Student: The target is the protein component of ribonuclease P from Syntrophomonadaceae: MFSKENRISRPKEYNNIYKYGKKRLGRYIILFYIKNNLELNRFGFVASKKIGNAVTRNRAKRIMRSIVRQKVFIKNGYDIVIVTKRNIVGAEFKDIEKDFDKVTQKEGLC

The starting minibinder is: GPGASREEIRAAVRENARQSAEVYRSLIEEGEDDPELRRLRARLKRLQAELPDEDSDVFELRRAMNRVEDAIRPLIIQ

Predicted complex (target, then binder):
């Protein structure tokens, strides 16, 4: 479970990350991230509107929260937005997790 | 840092623009056949094609790409 202090909540904060942050494409996800002025990482979980209805989008977000909750981040002080792409529908959890690991390790976050 | 040359800054901006084009073209490909997304894809593709041109103003290209990106995001994500 993510505490409030680890959540990106304000539209301005999301816009800052999208506009100025680093961006990395994975197979199932897109990672946007930027250095914050805190001592901890904060997370935003966003689903592409093209995934489907609210139920399907919420499931995609739950999958990503589960993956992130299990990870040890070697860098702290980042705001990290994880956008799930349409092709996550039908993908197996292990393949989504492998994609997340590849992208975050390549960026030195995990 | 203090030592960044004009050429190093331009190269960084060009690389940022290249990565951004990769990401947003992938986002557009998620879109259904939306006429506005088609126009934005075409605009992005034209701007992306100008990135390798050493005579191009890479800062103006990046700004133009930012405007296209700002239009794409609400159509695909929040």
């Amino acid at each position: 479970m993510f505490s409030k202090e680890n959540r990106i909540s304000r539209p301005k904060e999301y816009n800052n990350i999208y506009k100025y942050g680093k961006k990395r494409l994975g197979r199932y996800i897109i990672l946007f991230y930027i250095k914050n002025n805190l001592e901890l990482n904060r997370f935003g979980f966003v689903a592409s509107k093209k995934i489907g209805n609210a139920v399907t989008r919420n499931r995609a977000k739950r999958i990503m929260r589960s993956i992130v909750r299990q990870k040890v981040f070697i860098k702290n002080g980042y705001d990290i937005v994880i956008v799930t792409k349409r092709n996550i529908v039908g993908a197996e959890f292990k393949d989504i997790e492998k994609d997340f690991d590849k992208v975050t390790q390549k960026e030195g976050l995990c | 840092g203090p030592g960044a040359s004009r050429e190093e800054i331009r190269a960084a901006v060009r690389e940022n623009a290249r990565q951004s084009a990769e990401v947003y073209r992938s986002l557009i490909e998620e879109g259904e056949d939306d006429p506005e997304l088609r126009r934005l894809r075409a605009r992005l593709k034209r701007l992306q094609a100008e990135l390798p041109d050493e005579d191009s103003d890479v800062f103006e290209l990046r700004r133009a790409m930012n405007r296209v990106e700002d239009a794409i995001r609400p159509l695909i994500i929040q």

Where do they meet?

Tutor: Every structure and binding effect here is computed rather than measured. The binder's first helix lies against target Lys23, Leu25, Ile30, Lys85 and Arg86, and its third helix against target Tyr18, Val46, Lys49, Lys50 and Val83. The site mixes hydrophobic side chains with positive charges.

Student: Does P74F, in the third helix, improve predicted binding?

Tutor: No, the candidate is predicted to be neither better nor worse. Pro74 hydrogen-bonds to target Lys49 through its backbone, and so does Phe74. The ring finds no partner, so the parent sequence stays.

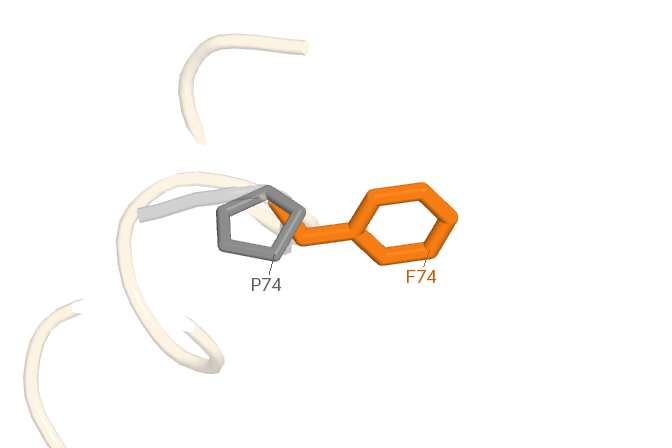
P74F, with no target residue near enough to draw; close-ups show old side chains in gray, new ones in orange and target residues in blue. The close-ups each come from a single predicted structure, whose polar contacts are dashed; a bond that most other predictions lack is treated as absent in the text.

Student: Should I worry about I77Y, further along that helix?

Tutor: Yes, binding is predicted to worsen. Ile77 rests against target Tyr18, Val46 and Val83, and Tyr77 touches the same residues. The contacts leave the decline unexplained, though a large ring with a hydroxyl may suit this hydrophobic patch poorly. Ile77 stays.

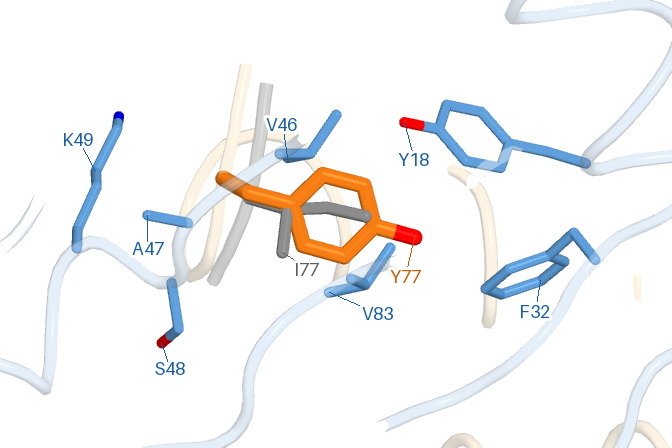
I77Y among target Tyr18, Phe32, Val46, Lys49 and Val83.

Student: In the model, does L27Y in the first helix tighten or loosen the complex?

Tutor: It loosens the modelled complex greatly. Leu27 nestles against target Ile30, whereas the tyrosine candidate has no reliable placement. The ring may be too bulky, but that is an inference.

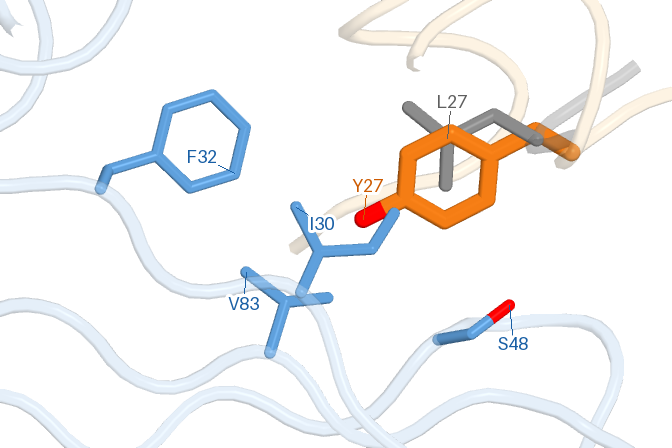
L27Y with target Ile30, Phe32, Ser48 and Val83.

Student: Would you label L27S beneficial, detrimental or neutral?

Tutor: Strongly detrimental, by prediction. Again the binder cannot be placed with confidence. Small, polar serine probably cannot replace leucine's hydrophobic contact with target Ile30, so bulk alone cannot explain both results. Leu27 stays.

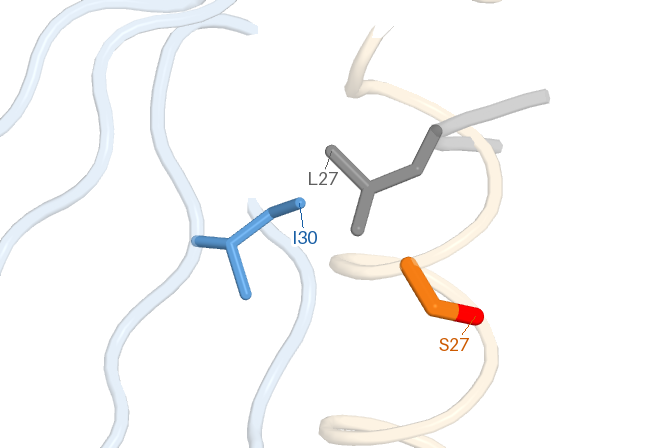
L27S laid onto the earlier design's pose, beside target Ile30.

Student: Does I76Y, near the end of the third helix, leave binding better or worse?

Tutor: Better, the model predicts, and it enters the parent sequence. Like isoleucine, Tyr76 makes a backbone-to-backbone hydrogen bond with target Lys49 and leans on target Lys50. Elsewhere, binder Asn16 and Gln19 gain hydrogen bonds to the backbone of target Gly21 and Lys23, respectively, while binder Tyr24 leaves that lysine. The benefit may come from a subtle reseating.

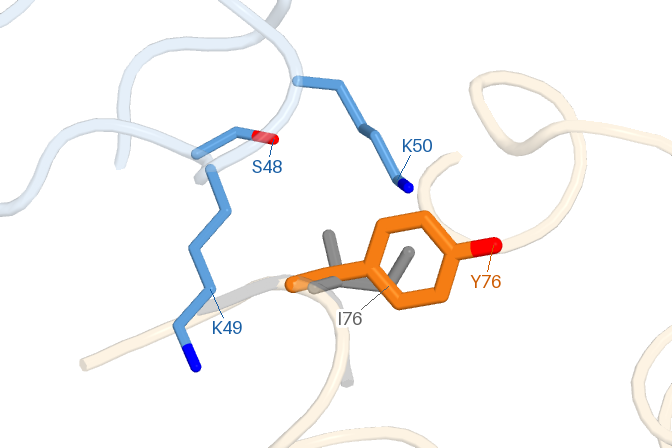
I76Y beside target Ser48, Lys49 and Lys50.

Student: How does R73L, in the same helix, stack up against that parent sequence?

Tutor: Ahead in predicted binding, so it is carried forward. Both side chains lie against target Tyr18, but leucine offers a hydrophobic surface without bringing positive charge to a lysine-rich target, which plausibly helps. Binder Asn16, Ser20 and Tyr24 also gain hydrogen bonds, to the target's Tyr20 backbone, Lys23 and Tyr18 backbone, respectively.

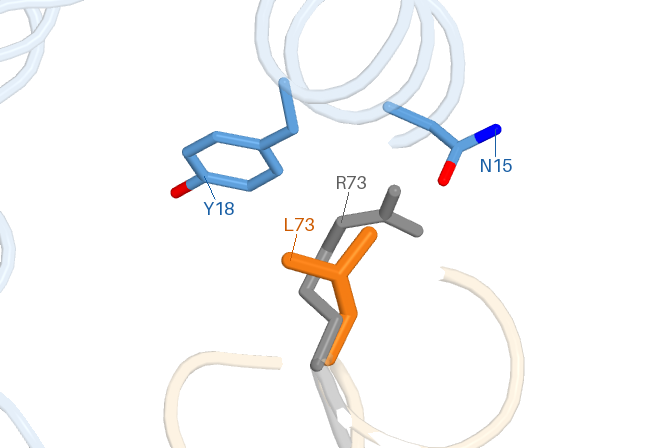
R73L with target Asn15 and Tyr18.

Student: Is E60A, earlier in that helix, an improvement?

Tutor: No, predicted binding is about the same. Neither glutamate nor alanine touches the target steadily. Binder Arg62 loses a hydrogen bond to the backbone of target Lys19, apparently at little cost. Glu60 stays.

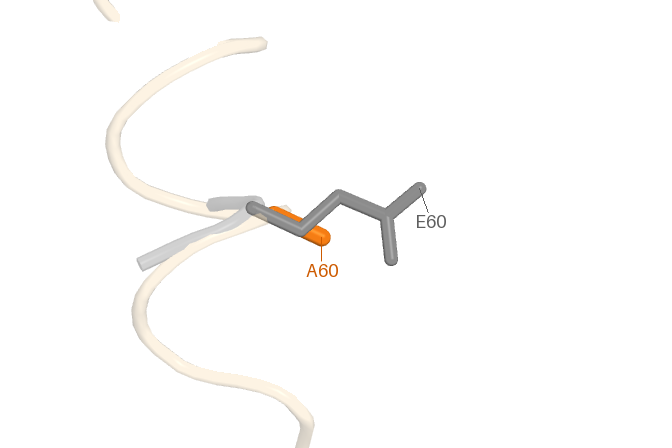
E60A, with no target residue close enough to show.

Student: Should I worry about E69I, also in the third helix?

Tutor: No, it is expected to enhance binding, and it joins the parent sequence. Glu69 lay against target Lys19 without a salt bridge, and isoleucine may suit the hydrocarbon part of that lysine better. Binder Asn66 now meets target Tyr20. Binder Arg62 loses its bond to the target Lys19 backbone but also escapes the like charge of target Lys23.

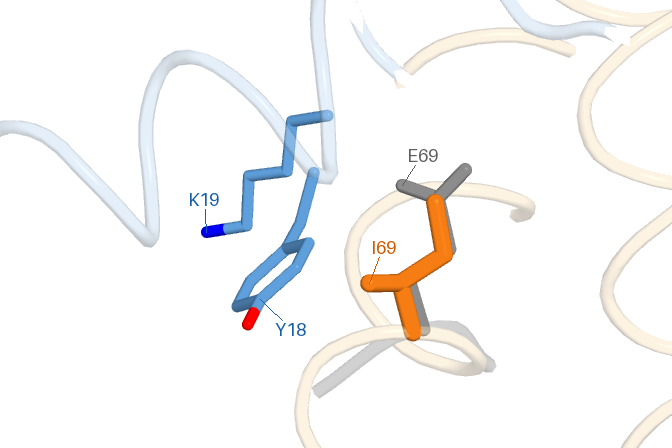
E69I next to target Tyr18 and Lys19.

Student: Does L27Q tighten or loosen the modelled complex?

Tutor: It loosens it greatly in the prediction. Glutamine gives up leucine's contact with target Ile30, touching target Leu25 and hydrogen-bonding to target Lys85 instead. The binder shifts, and its Asn16 loses hold of target Tyr20 and Gly21. With tyrosine and serine, this suggests the position needs a hydrophobic side chain of about leucine's size.

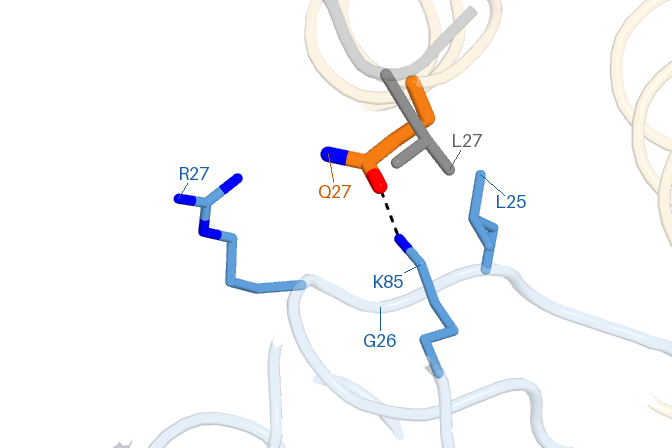
L27Q, with the old binder laid onto the new pose, near target Leu25, Gly26, Arg27 and Lys85.

Student: Which label fits I77V: beneficial, detrimental or neutral?

Tutor: Neutral, as predicted. The shorter valine keeps target Tyr18 and Val46 but no longer reaches Val83. This patch seems to tolerate a little trimming better than tyrosine's bulk. The parent sequence keeps Ile77.

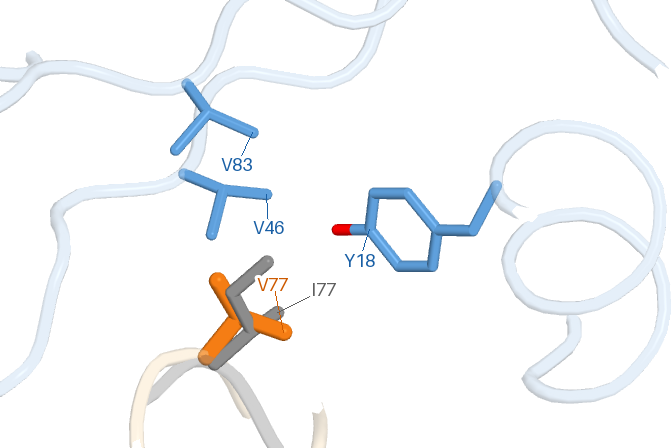
I77V with target Tyr18, Val46 and Val83.

Student: Is binding better or worse with Q78E, at the binder's tip?

Tutor: Neither; predicted binding looks about equal. Both residues hydrogen-bond to target Lys49 through their backbone, and the added negative charge forms no salt bridge. Gln78 stays.

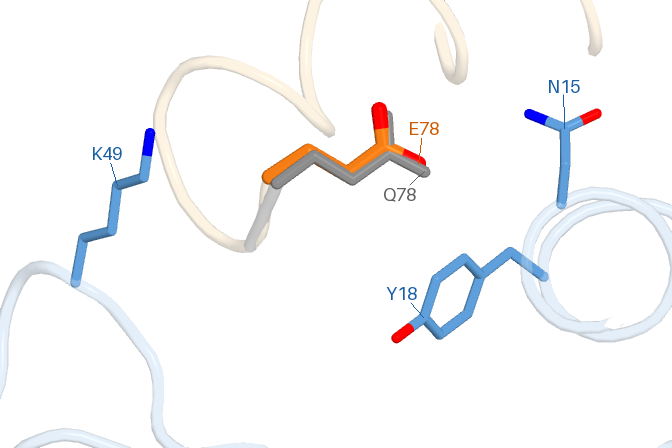
Q78E near target Asn15, Tyr18 and Lys49.

Student: How does Y76V compare with the parent sequence?

Tutor: Roughly level in the model, so Tyr76 stays. Valine keeps the backbone bond with target Lys49 but loses contact with target Lys50, which forms a salt bridge with binder Glu32. Binder Glu30 also loses contacts with target Lys85 and Arg86. These changes may offset each other, and a ring at 76 seems dispensable in this background.

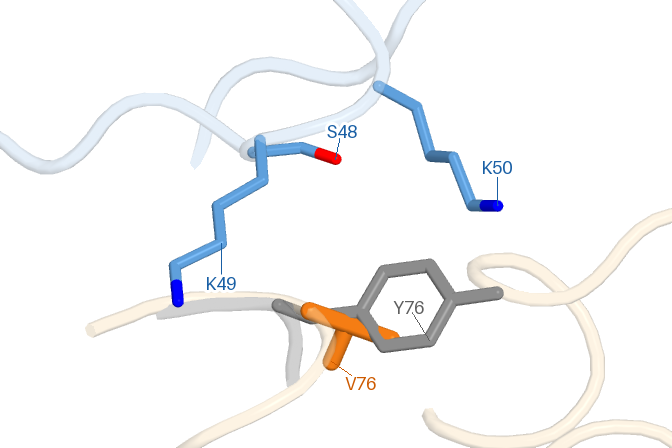
Y76V beside target Ser48, Lys49 and Lys50.

Student: Does V23W, in the first helix, represent an improvement?

Tutor: No, a large predicted regression. Val23 fits against target Lys23, Leu25 and Ile30. Tryptophan trades Leu25 for target Phe32, and binder Asn16 loses contacts with target Tyr20, Gly21 and Lys23. The large ring probably pushes the helix out of place. Val23 stays.

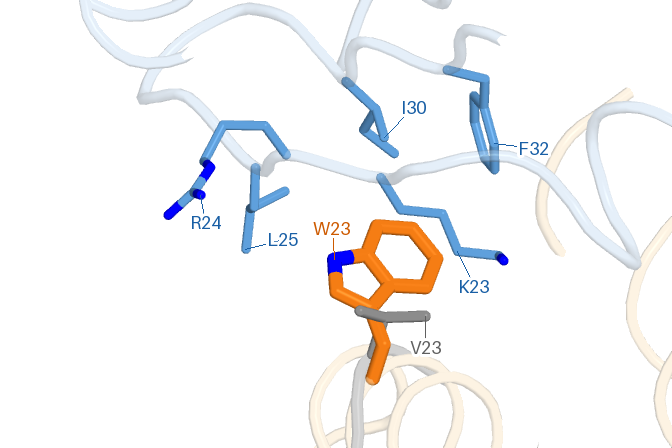
V23W, with the old binder laid onto the new pose, among target Lys23, Arg24, Leu25, Ile30 and Phe32.

Student: Should I worry about Y24W, next door?

Tutor: No, it is predicted to leave binding much as it is. Tyr24 touches target Phe32 and hydrogen-bonds to the backbone of target Tyr18. Tryptophan loses that bond but lies against both residues, which may compensate. Tyr24 stays.

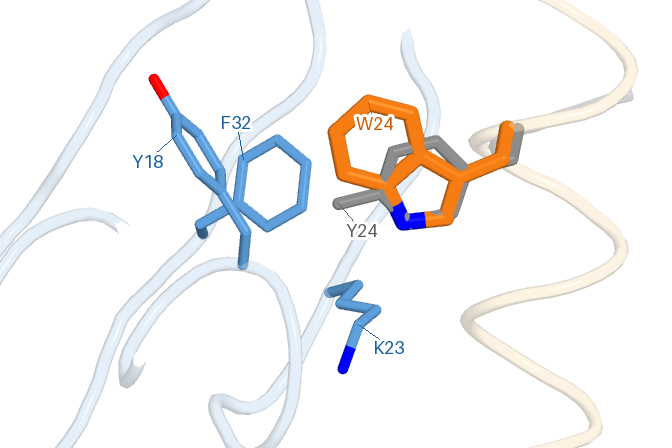
Y24W with target Tyr18, Lys23 and Phe32.

Student: And does Y24H tighten or loosen the modelled complex?

Tutor: It loosens the predicted complex markedly. The smaller, more polar histidine only grazes target Tyr18 and Phe32, and binder Glu30, Asn66 and Gln78 lose interactions too. Since tryptophan manages without tyrosine's hydrogen bond, a large aromatic surface seems to be what counts. The substitution is dropped.

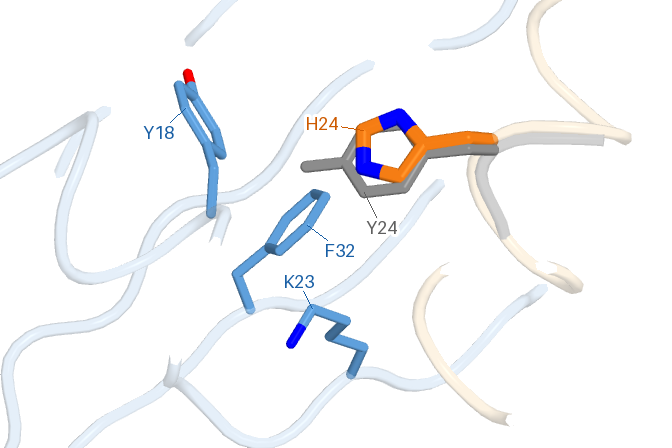
Y24H with target Tyr18, Lys23 and Phe32.

Student: Is E30V, late in the first helix, beneficial, detrimental or neutral?

Tutor: Strongly detrimental in the prediction, so Glu30 stays. Glutamate lies along target Lys85 and Arg86 and hydrogen-bonds to the Arg86 backbone. Valine makes no lasting contact, and binder Ser26 loses its bond to target Lys85. Glutamate's reach and negative charge probably suit this basic edge.

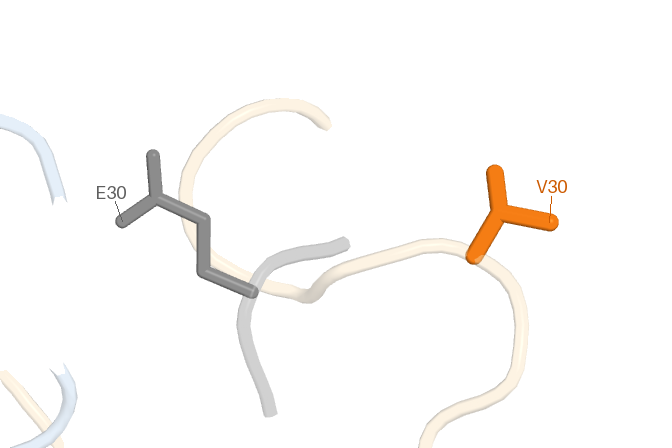
E30V, with the old binder laid onto the new pose and no target residue near enough to draw.

Student: Which design comes out best overall?

Tutor: The one carrying I76Y, R73L and E69I, with a confidently modelled interface and far better predicted binding than the start: GPGASREEIRAAVRENARQSAEVYRSLIEEGEDDPELRRLRARLKRLQAELPDEDSDVFELRRAMNRVIDAILPLYIQ

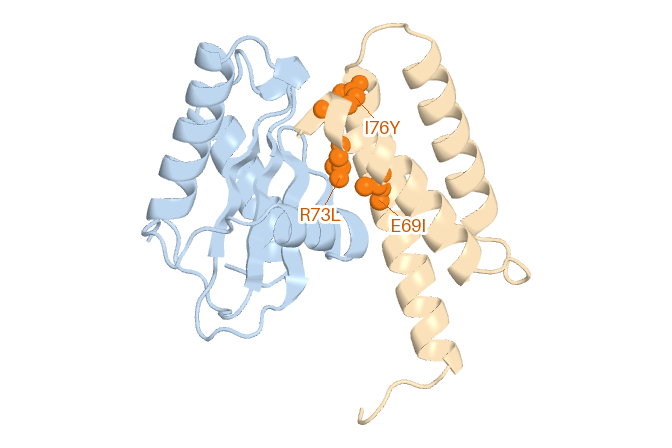
The final complex, with the target pale blue, the binder pale orange and side chains that differ from the start as orange spheres.

Student: What does this target want from a binder?

Tutor: In the first helix, the predictions favor compact Val23 and aliphatic Leu27 against target Ile30, a large aromatic at 24 by target Phe32, and Glu30 beside target Lys85 and Arg86. Binder Asn16, Gln19, Ser20 and Ser26 supply hydrogen bonds, though no substitution tests them.

In the third helix, they favor hydrophobic Ile69 and Leu73 against target Lys19 and Tyr18, and isoleucine or valine at 77. Binder Asp70, also untested, pairs with target Lys19. Positions 74, 76 and 78 hold target Lys49 through their backbones and allow some variety, with tyrosine preferred over isoleucine at 76.

They argue against big rings at binder positions 23, 27 and 77, polar residues at 27, histidine at 24 and valine at 30.